Scientist: How does a nanobody grip a surface that mixes acidic side chains with aromatic and greasy ones? The target is methylated-DNA--[protein]-cysteine S-methyltransferase from [Eubacterium] brachy.

Target: MLNRKEVVNFETAVIETPIGYMRIRGYRNEITEIAYLRDSWEKEKDYVESLGFQELCVHCNFRIFVAKDEEYSDHSTVIEAAFELCEYFHGERKEFSVEICIDENSEFRKSTYEELKNIPYGETRTYGEIAEKVGNKKSSQAVGQSMKRNKIAILLPCHRVIGGGGKLTGYEGGLDRKKFLLNLEKTERKL

Starting nanobody: QVQLVETGGGLVQAGGSLRLSCAASGNEFIIINQGWFRQAPGKQRELVAAIYSSGTTRYADSVKGRFTISRDNTKGSVYLQMNSLKPEDTAVYYCAAIARTPNGRYYMYWGRGTQVTVSS

The two are predicted to dock like this:
């Protein structure tokens, strides 16, 4: 389409997931944030509606909500990411087509996040392996801190980075959620 | 590209009925979800009714029991039957759809809207 005007406002969606509500934000056709809305895994619709969201649709048995005070472009990357994440949690999607924005001033964190993007669905890497690839084997602790600062859960797959011997450490959404995501990626189920 | 065109709006007295229609046209798309939103002057756009690919329907609390959404899968048309209309239902009504392209991308489309005015 040749006449589309650029959308310069942030767009926000909330999705229902098995591990709680997640908020998706985007700007200029890139995803800028995917985060857990709260620590609770409860899927109380009234909570999300109290925050100014309304149900848009259901996809793969998960509700998708949009902000009442926002307008969405015809080619909303945020809405597309919401659909793709519902498919991911339903076990039907392994790769995402939406673009993400890694807006990071630290060259170390930027390099670390770029390496995360290379970890395939269902695979893991250790903090040491990531540290080695970004040029410093001794930076495993700094890699771990970068994982805790990840603003784009799942699409930037820090849950796929684990400790030596398979230990689960360092996940912004909590270790129970990290375990869920890893199990989901190992146990593909059709619902 | 999908184009959505609403018809059936107009002026009606309180207690009356209107039936809105939304025709979808375009190439190489699969409609996943469709719905109706409305926006009154000075207010935010709000969901009125939605129908999902499963056939499941959802309604705003303010219209439950009065409005019915339906879909003709053969034509790809969506309808909103609006009964027992109230002045508070006065708004521009927009058809919306989520479509999936053959290459697996998702798009949200909006119609231009149709005015519904309910006089007391």
């Amino acid at each position: 389409m040749l006449n589309r005007k650029e959308v310069v406002n942030f767009e926000t969606a909330v999705i229902e997931t098995p591990i709680g509500y997640m908020r998706i934000r985007g700007y200029r056709n890139e995803i800028t944030e995917i985060a857990y809305l709260r620590d609770s895994w409860e899927k109380e619709k009234d909570y999300v509606e109290s925050l100014g969201f309304q149900e848009l649709c259901v996809h793969c048995n998960f509700r998708i909500f949009v902000a009442k005070d926002e307008e969405y472009s015809d080619h909303s990357t945020v809405i597309e990411a919401a659909f793709e994440l519902c498919e991911y949690f339903h076990g039907e999607r392994k790769e995402f087509s939406v673009e993400i924005c890694i807006d990071e001033n630290s060259e170390f964190r930027k390099s670390t996040y770029e390496e995360l993007k290379n970890i395939p669905y269902g695979e893991t890497r250790t903090y040491g392996e990531i540290a080695e690839k970004v040029g410093n084997k001794k930076s495993s602790q700094a890699v771990g801190q970068s994982m805790k600062r990840n603003k784009i859960a799942i699409l930037l797959p820090c849950h796929r980075v684990i400790g030596g011997g398979g230990k689960l450490t360092g996940y912004e959404g909590g270790l129970d959620r990290k375990k869920f995501l890893l199990n989901l990626e190992k146990t593909e189920r059709k619902l | 590209q999908v184009q959505l065109v609403e018809t059936g709006g107009g002026l009606v007295q309180a207690g009356g009925s209107l039936r809105l229609s939304c025709a979808a046209s375009g190439n190489e798309f699969i409609i996943i979800n469709q719905g109706w939103f409305r926006q009154a002057p000075g207010k935010q756009r709000e969901l009125v009714a939605a129908i999902y690919s499963s056939g499941t329907t959802r309604y705003a609390d303010s219209v439950k029991g009065r409005f019915t959404i339906s879909r003709d899968n053969t034509k790809g048309s969506v309808y909103l039957q609006m009964n027992s209309l109230k002045p508070e239902d006065t708004a521009v009504y927009y058809c919306a759809a989520i479509a999936r392209t053959p290459n697996g991308r998702y798009y949200m489309y909006w119609g231009r809207g149709t005015q519904v005015t309910v006089s007391s």

Colleague: It must cover the nonpolar patches without stranding the charges. All structures and binding effects here are computed, not measured. Numbering is sequential along each chain, not an antibody scheme. Mutated residues are the binder's, and those they touch are the target's. Each mutant is compared with the template, the best design so far.

Scientist: Consider Tyr106 to Phe, in CDR3. The tyrosine hydrogen-bonds to His59 and Glu87 and rests on Glu80 and Phe83. Does this raise, lower or preserve binding?

Colleague: It sharply lowers predicted binding, leaving no reliable pose. The lost hydroxyl probably matters in this setting.

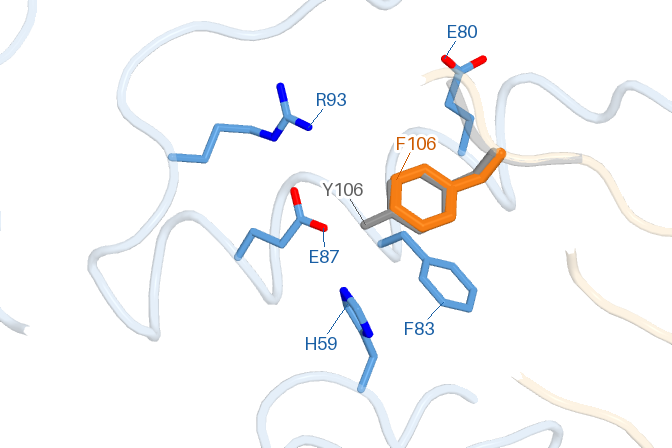
Tyr106 to Phe near target His59, Phe83 and Glu87, with the old side chain gray, the new orange and the target blue. Throughout, dashed lines are the polar contacts of just the one model drawn; the discussion ignores those that don't recur across predictions.

Scientist: Tyr107 lies against His75. Changing it to His would impair recognition. True?

Colleague: Not true; predicted recognition improves, and this becomes the template. Histidine keeps the packing and adds a hydrogen bond to His75, which may explain the gain. Binder Arg105 also reaches Ser97.

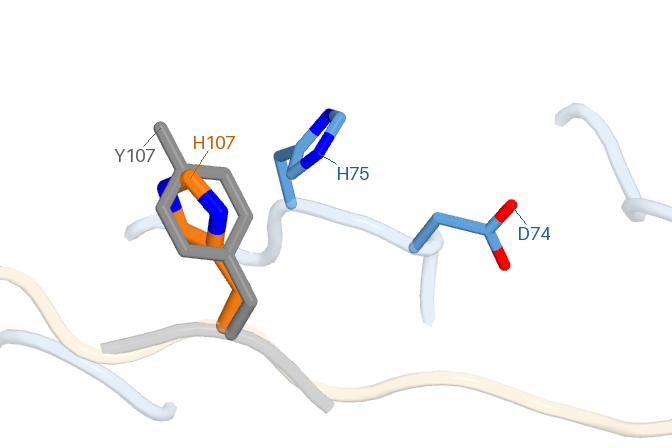
Tyr107 to His, beside target Asp74 and His75.

Scientist: Take Asn33 to Asp, Ile98 to Val and Arg105 to Ser. The originals contact Cys57, Phe83, and Glu80 plus Ser97, respectively. Does this mutant hold on as well?

Colleague: No, far less well in the prediction, with no settled placement. Losing the salt bridge to Glu80 could contribute, but no mutation is isolated.

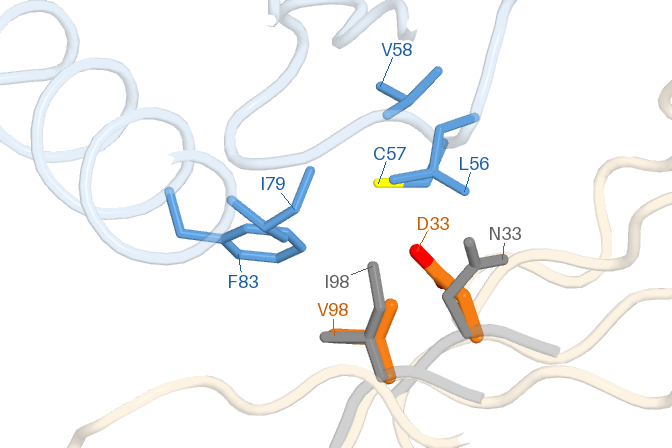
Asn33 to Asp and Ile98 to Val, laid onto the template's pose near target Cys57 and Phe83.

Scientist: Is Tyr106 to His likely to be harmful? The tyrosine sits among His59, Glu80, Phe83 and Glu87.

Colleague: Yes, likely harmful. Histidine hydrogen-bonds to both glutamates but no longer packs against His59 or Glu87. Binder Arg100 gains a salt bridge to Glu87, while binder Leu47 loses a backbone bond to Gln54. The smaller ring may fill the site less well.

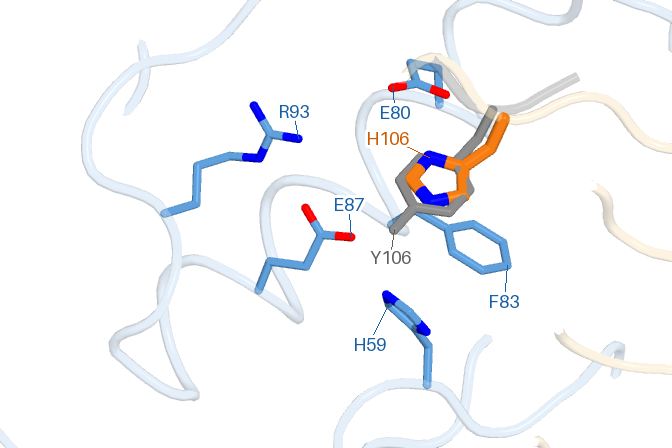
Tyr106 to His, among target His59, Glu80, Phe83 and Glu87.

Scientist: Arg100 has no lasting contact in the template. True or false: changing it to Pro weakens binding.

Colleague: True, predicted binding is far weaker, with no dependable pose. Contacts don't explain it; proline may distort CDR3.

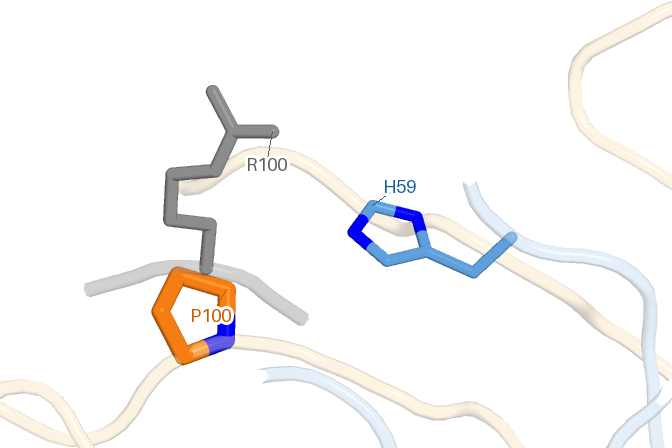
Arg100 to Pro, laid onto the template's pose near target His59.

Scientist: Would Tyr52 to Glu, Arg58 to Asn and Arg105 to Gly reinforce the interaction? Tyr52 hydrogen-bonds to Glu55 and covers Cys57 and Val58, while the arginines pair with Glu55 and Glu80, respectively.

Colleague: No, they likely undermine it. Binder Glu52 and Asn58 bond to the backbone of Val58 and Glu55, and Gly105 loses touch. Two lost salt bridges and an added acid may suit this acidic surface poorly, though the effects are entangled.

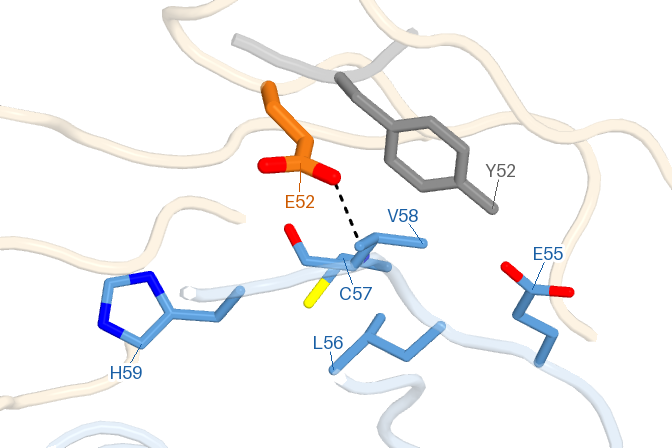
Tyr52 to Glu, beside target Glu55, Cys57 and Val58.

Scientist: Consider Tyr106 to Leu, replacing the ring on Phe83 and its bond to Glu87. Which way does binding move?

Colleague: Far down, by prediction, and no clear pose emerges. Leucine presumably replaces neither the flat face nor the polar tip.

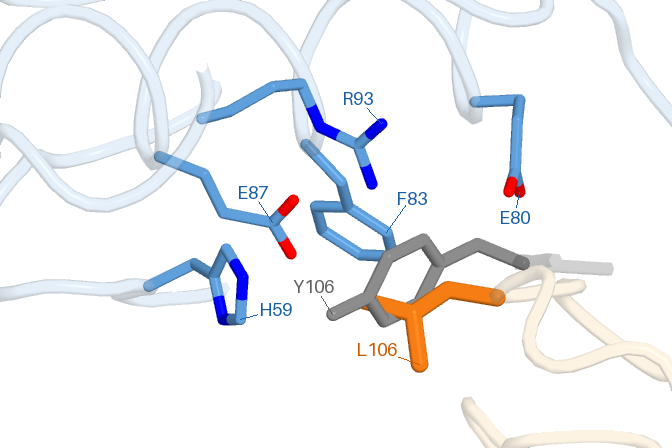
Tyr106 to Leu, near target Phe83 and Glu87.

Scientist: Ile32 and Tyr106 touch Phe83, while Met108 touches Leu56 and Ile79 and pairs backbones with Asp74. Ile32 to Leu, Tyr106 to Arg and Met108 to Asn would impair recognition. True?

Colleague: True, modelled recognition suffers badly, and the placement is uncertain. Nonpolar packing may be disrupted, but I can't single out one mutation.

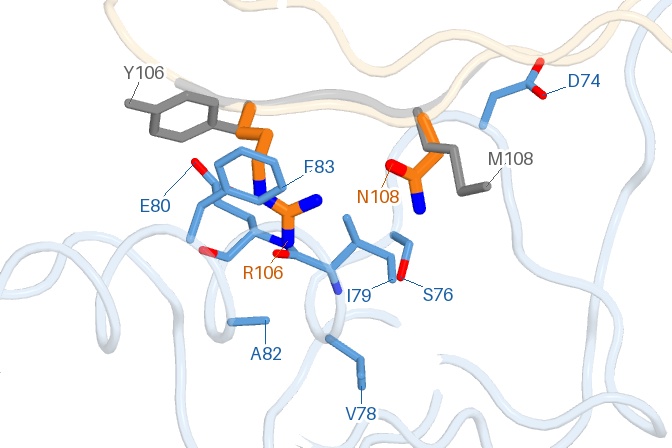
Tyr106 to Arg and Met108 to Asn, laid onto the template's pose near target Asp74, Ile79 and Phe83.

Scientist: His107 packs and hydrogen-bonds with His75. Does the His107 to Ser mutant hold on as well?

Colleague: No, its predicted hold is much poorer, without a trustworthy pose. Serine is probably too short to cover His75 as either ring does.

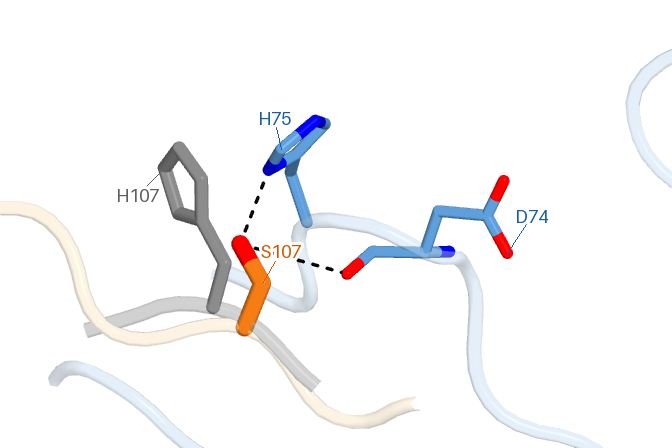
His107 to Ser, beside target Asp74 and His75.

Scientist: With His107 in place, is Tyr106 to Phe likely to be harmful? The tyrosine still bonds to Glu87.

Colleague: Yes, likely very harmful, again with no reliable pose. His107 apparently doesn't compensate for the missing hydroxyl.

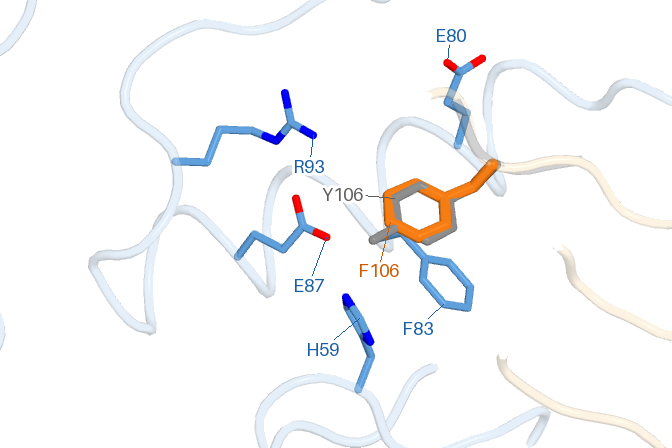
Tyr106 to Phe, near target His59, Phe83 and Glu87.

Scientist: Tyr109 only grazes Asp74 and His75. True or false: changing it to Glu weakens binding.

Colleague: True, predicted binding falls steeply and the pose is unresolved. Asp74 may repel the new charge, or the ring may support the loop.

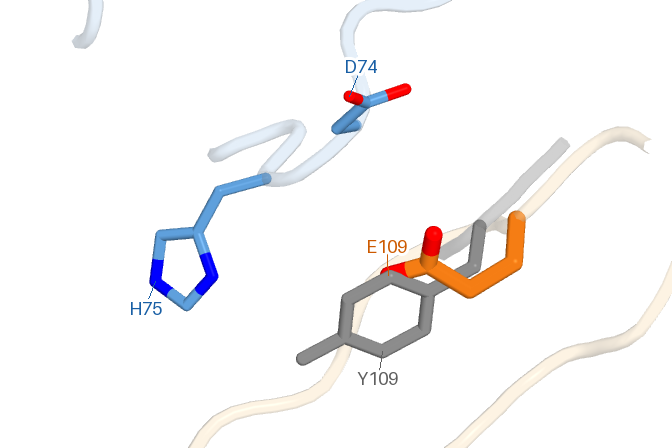
Tyr109 to Glu, beside target Asp74 and His75.

Scientist: Would Asn33 to Ile, Tyr106 to Asn and His107 to Lys reinforce the interaction? The originals touch Cys57, the Phe83 patch and His75, respectively.

Colleague: No, they likely undermine it severely, leaving no convincing placement. Removing two neighbouring rings is a plausible cause, though unseparated from the change at 33.

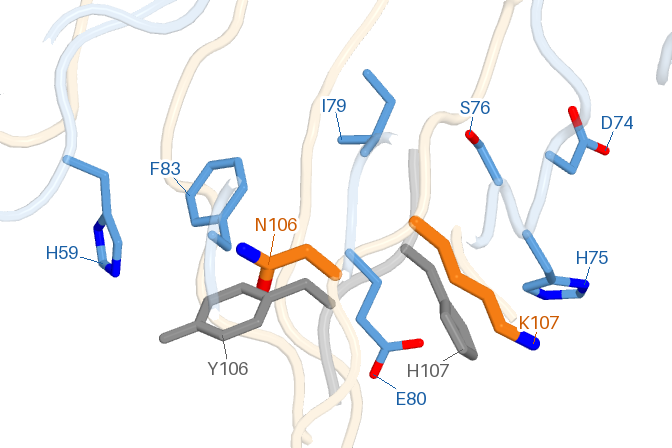
Tyr106 to Asn and His107 to Lys, laid onto the template's pose near target His75 and Phe83.

Scientist: Consider Tyr52 to Gly, in CDR2. The tyrosine bonds to Glu55 and lies along Cys57 and Val58. Does binding rise, fall or hold?

Colleague: Predicted binding rises greatly, making this the template. Glycine has no steady contact, but binder Leu47 now packs against Leu56, and binder Arg58 against Cys57. Removing bulk may let this target strand settle closer.

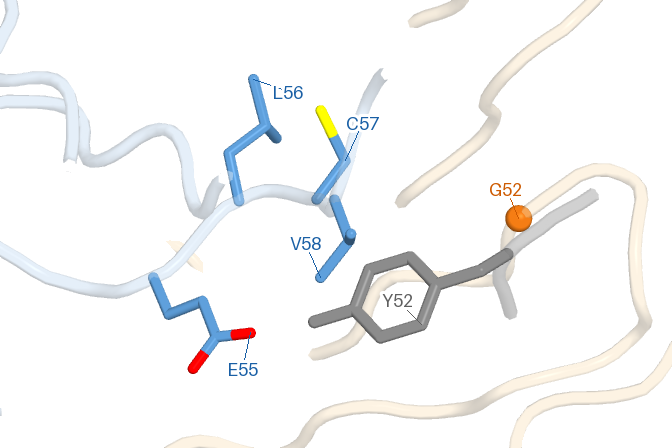
Tyr52 to Gly, beside target Glu55, Leu56, Cys57 and Val58.

Scientist: Asn33, in CDR1, rests on Cys57. Changing it to Gly would impair recognition. True?

Colleague: True, predicted recognition is far worse, with no firm pose. Glycine may leave a gap at Cys57 or loosen the local backbone.

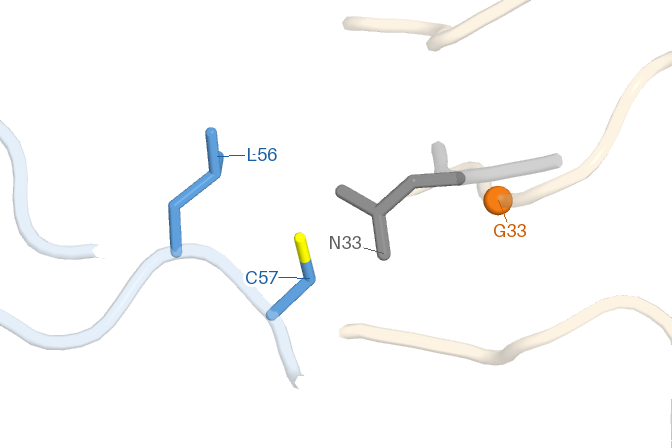
Asn33 to Gly, beside target Leu56 and Cys57.

Scientist: Take Asn33 to Thr, Arg58 to Thr and Tyr106 to Phe. Asn33 touches Cys57, Arg58 forms a salt bridge with Glu55, and Tyr106 bonds to His59 and Glu87. Does this mutant hold on as well?

Colleague: Yes, and even better by prediction, so it becomes the template. Thr33 keeps the Cys57 contact, and Thr58 bonds to Glu55's backbone. Phe106 loses the hydroxyl's bonds but keeps the packing and extends it to Glu84. The threonines or the earlier Gly52 may make the hydroxyl dispensable; no single mutation earns the credit.

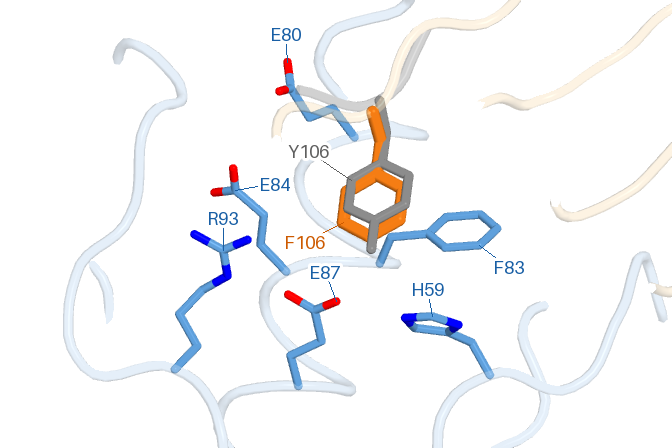
Tyr106 to Phe, among target His59, Glu80, Phe83, Glu84 and Glu87.

Scientist: Which design is best overall?

Colleague: That last one, carrying Thr33, Gly52, Thr58, Phe106 and His107. It is predicted to bind far better than the start, with a confidently modelled interface.

Final nanobody: QVQLVETGGGLVQAGGSLRLSCAASGNEFIIITQGWFRQAPGKQRELVAAIGSSGTTTYADSVKGRFTISRDNTKGSVYLQMNSLKPEDTAVYYCAAIARTPNGRFHMYWGRGTQVTVSS

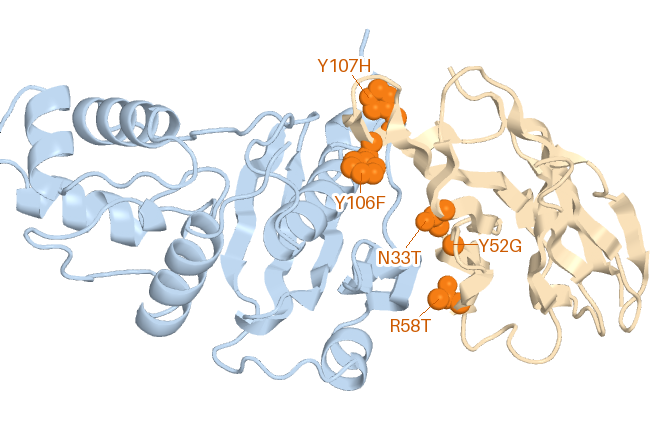
The final complex, target pale blue and binder pale orange, with side chains that differ from the start as orange spheres.

Scientist: So what does this target want from a binder?

Colleague: The predictions favor a six-membered aromatic ring at binder position 106, against the helix bearing Glu80, Phe83 and Glu87. Tyrosine is the safer choice, since phenylalanine succeeds only alongside other changes. Position 107 favors a ring against target His75, preferably histidine. Along the target's Glu55 to Cys57 strand, glycine is favored at binder 52, and threonine fits at 33 and 58.

Binder Ile32, Ile98 and Met108 cover target Phe83 and Ile79, and binder Arg105 pairs with Glu80, though none is varied alone. The predictions argue against glycine at binder 33, proline at 100, leucine or histidine at 106, serine at 107 and glutamate at 109.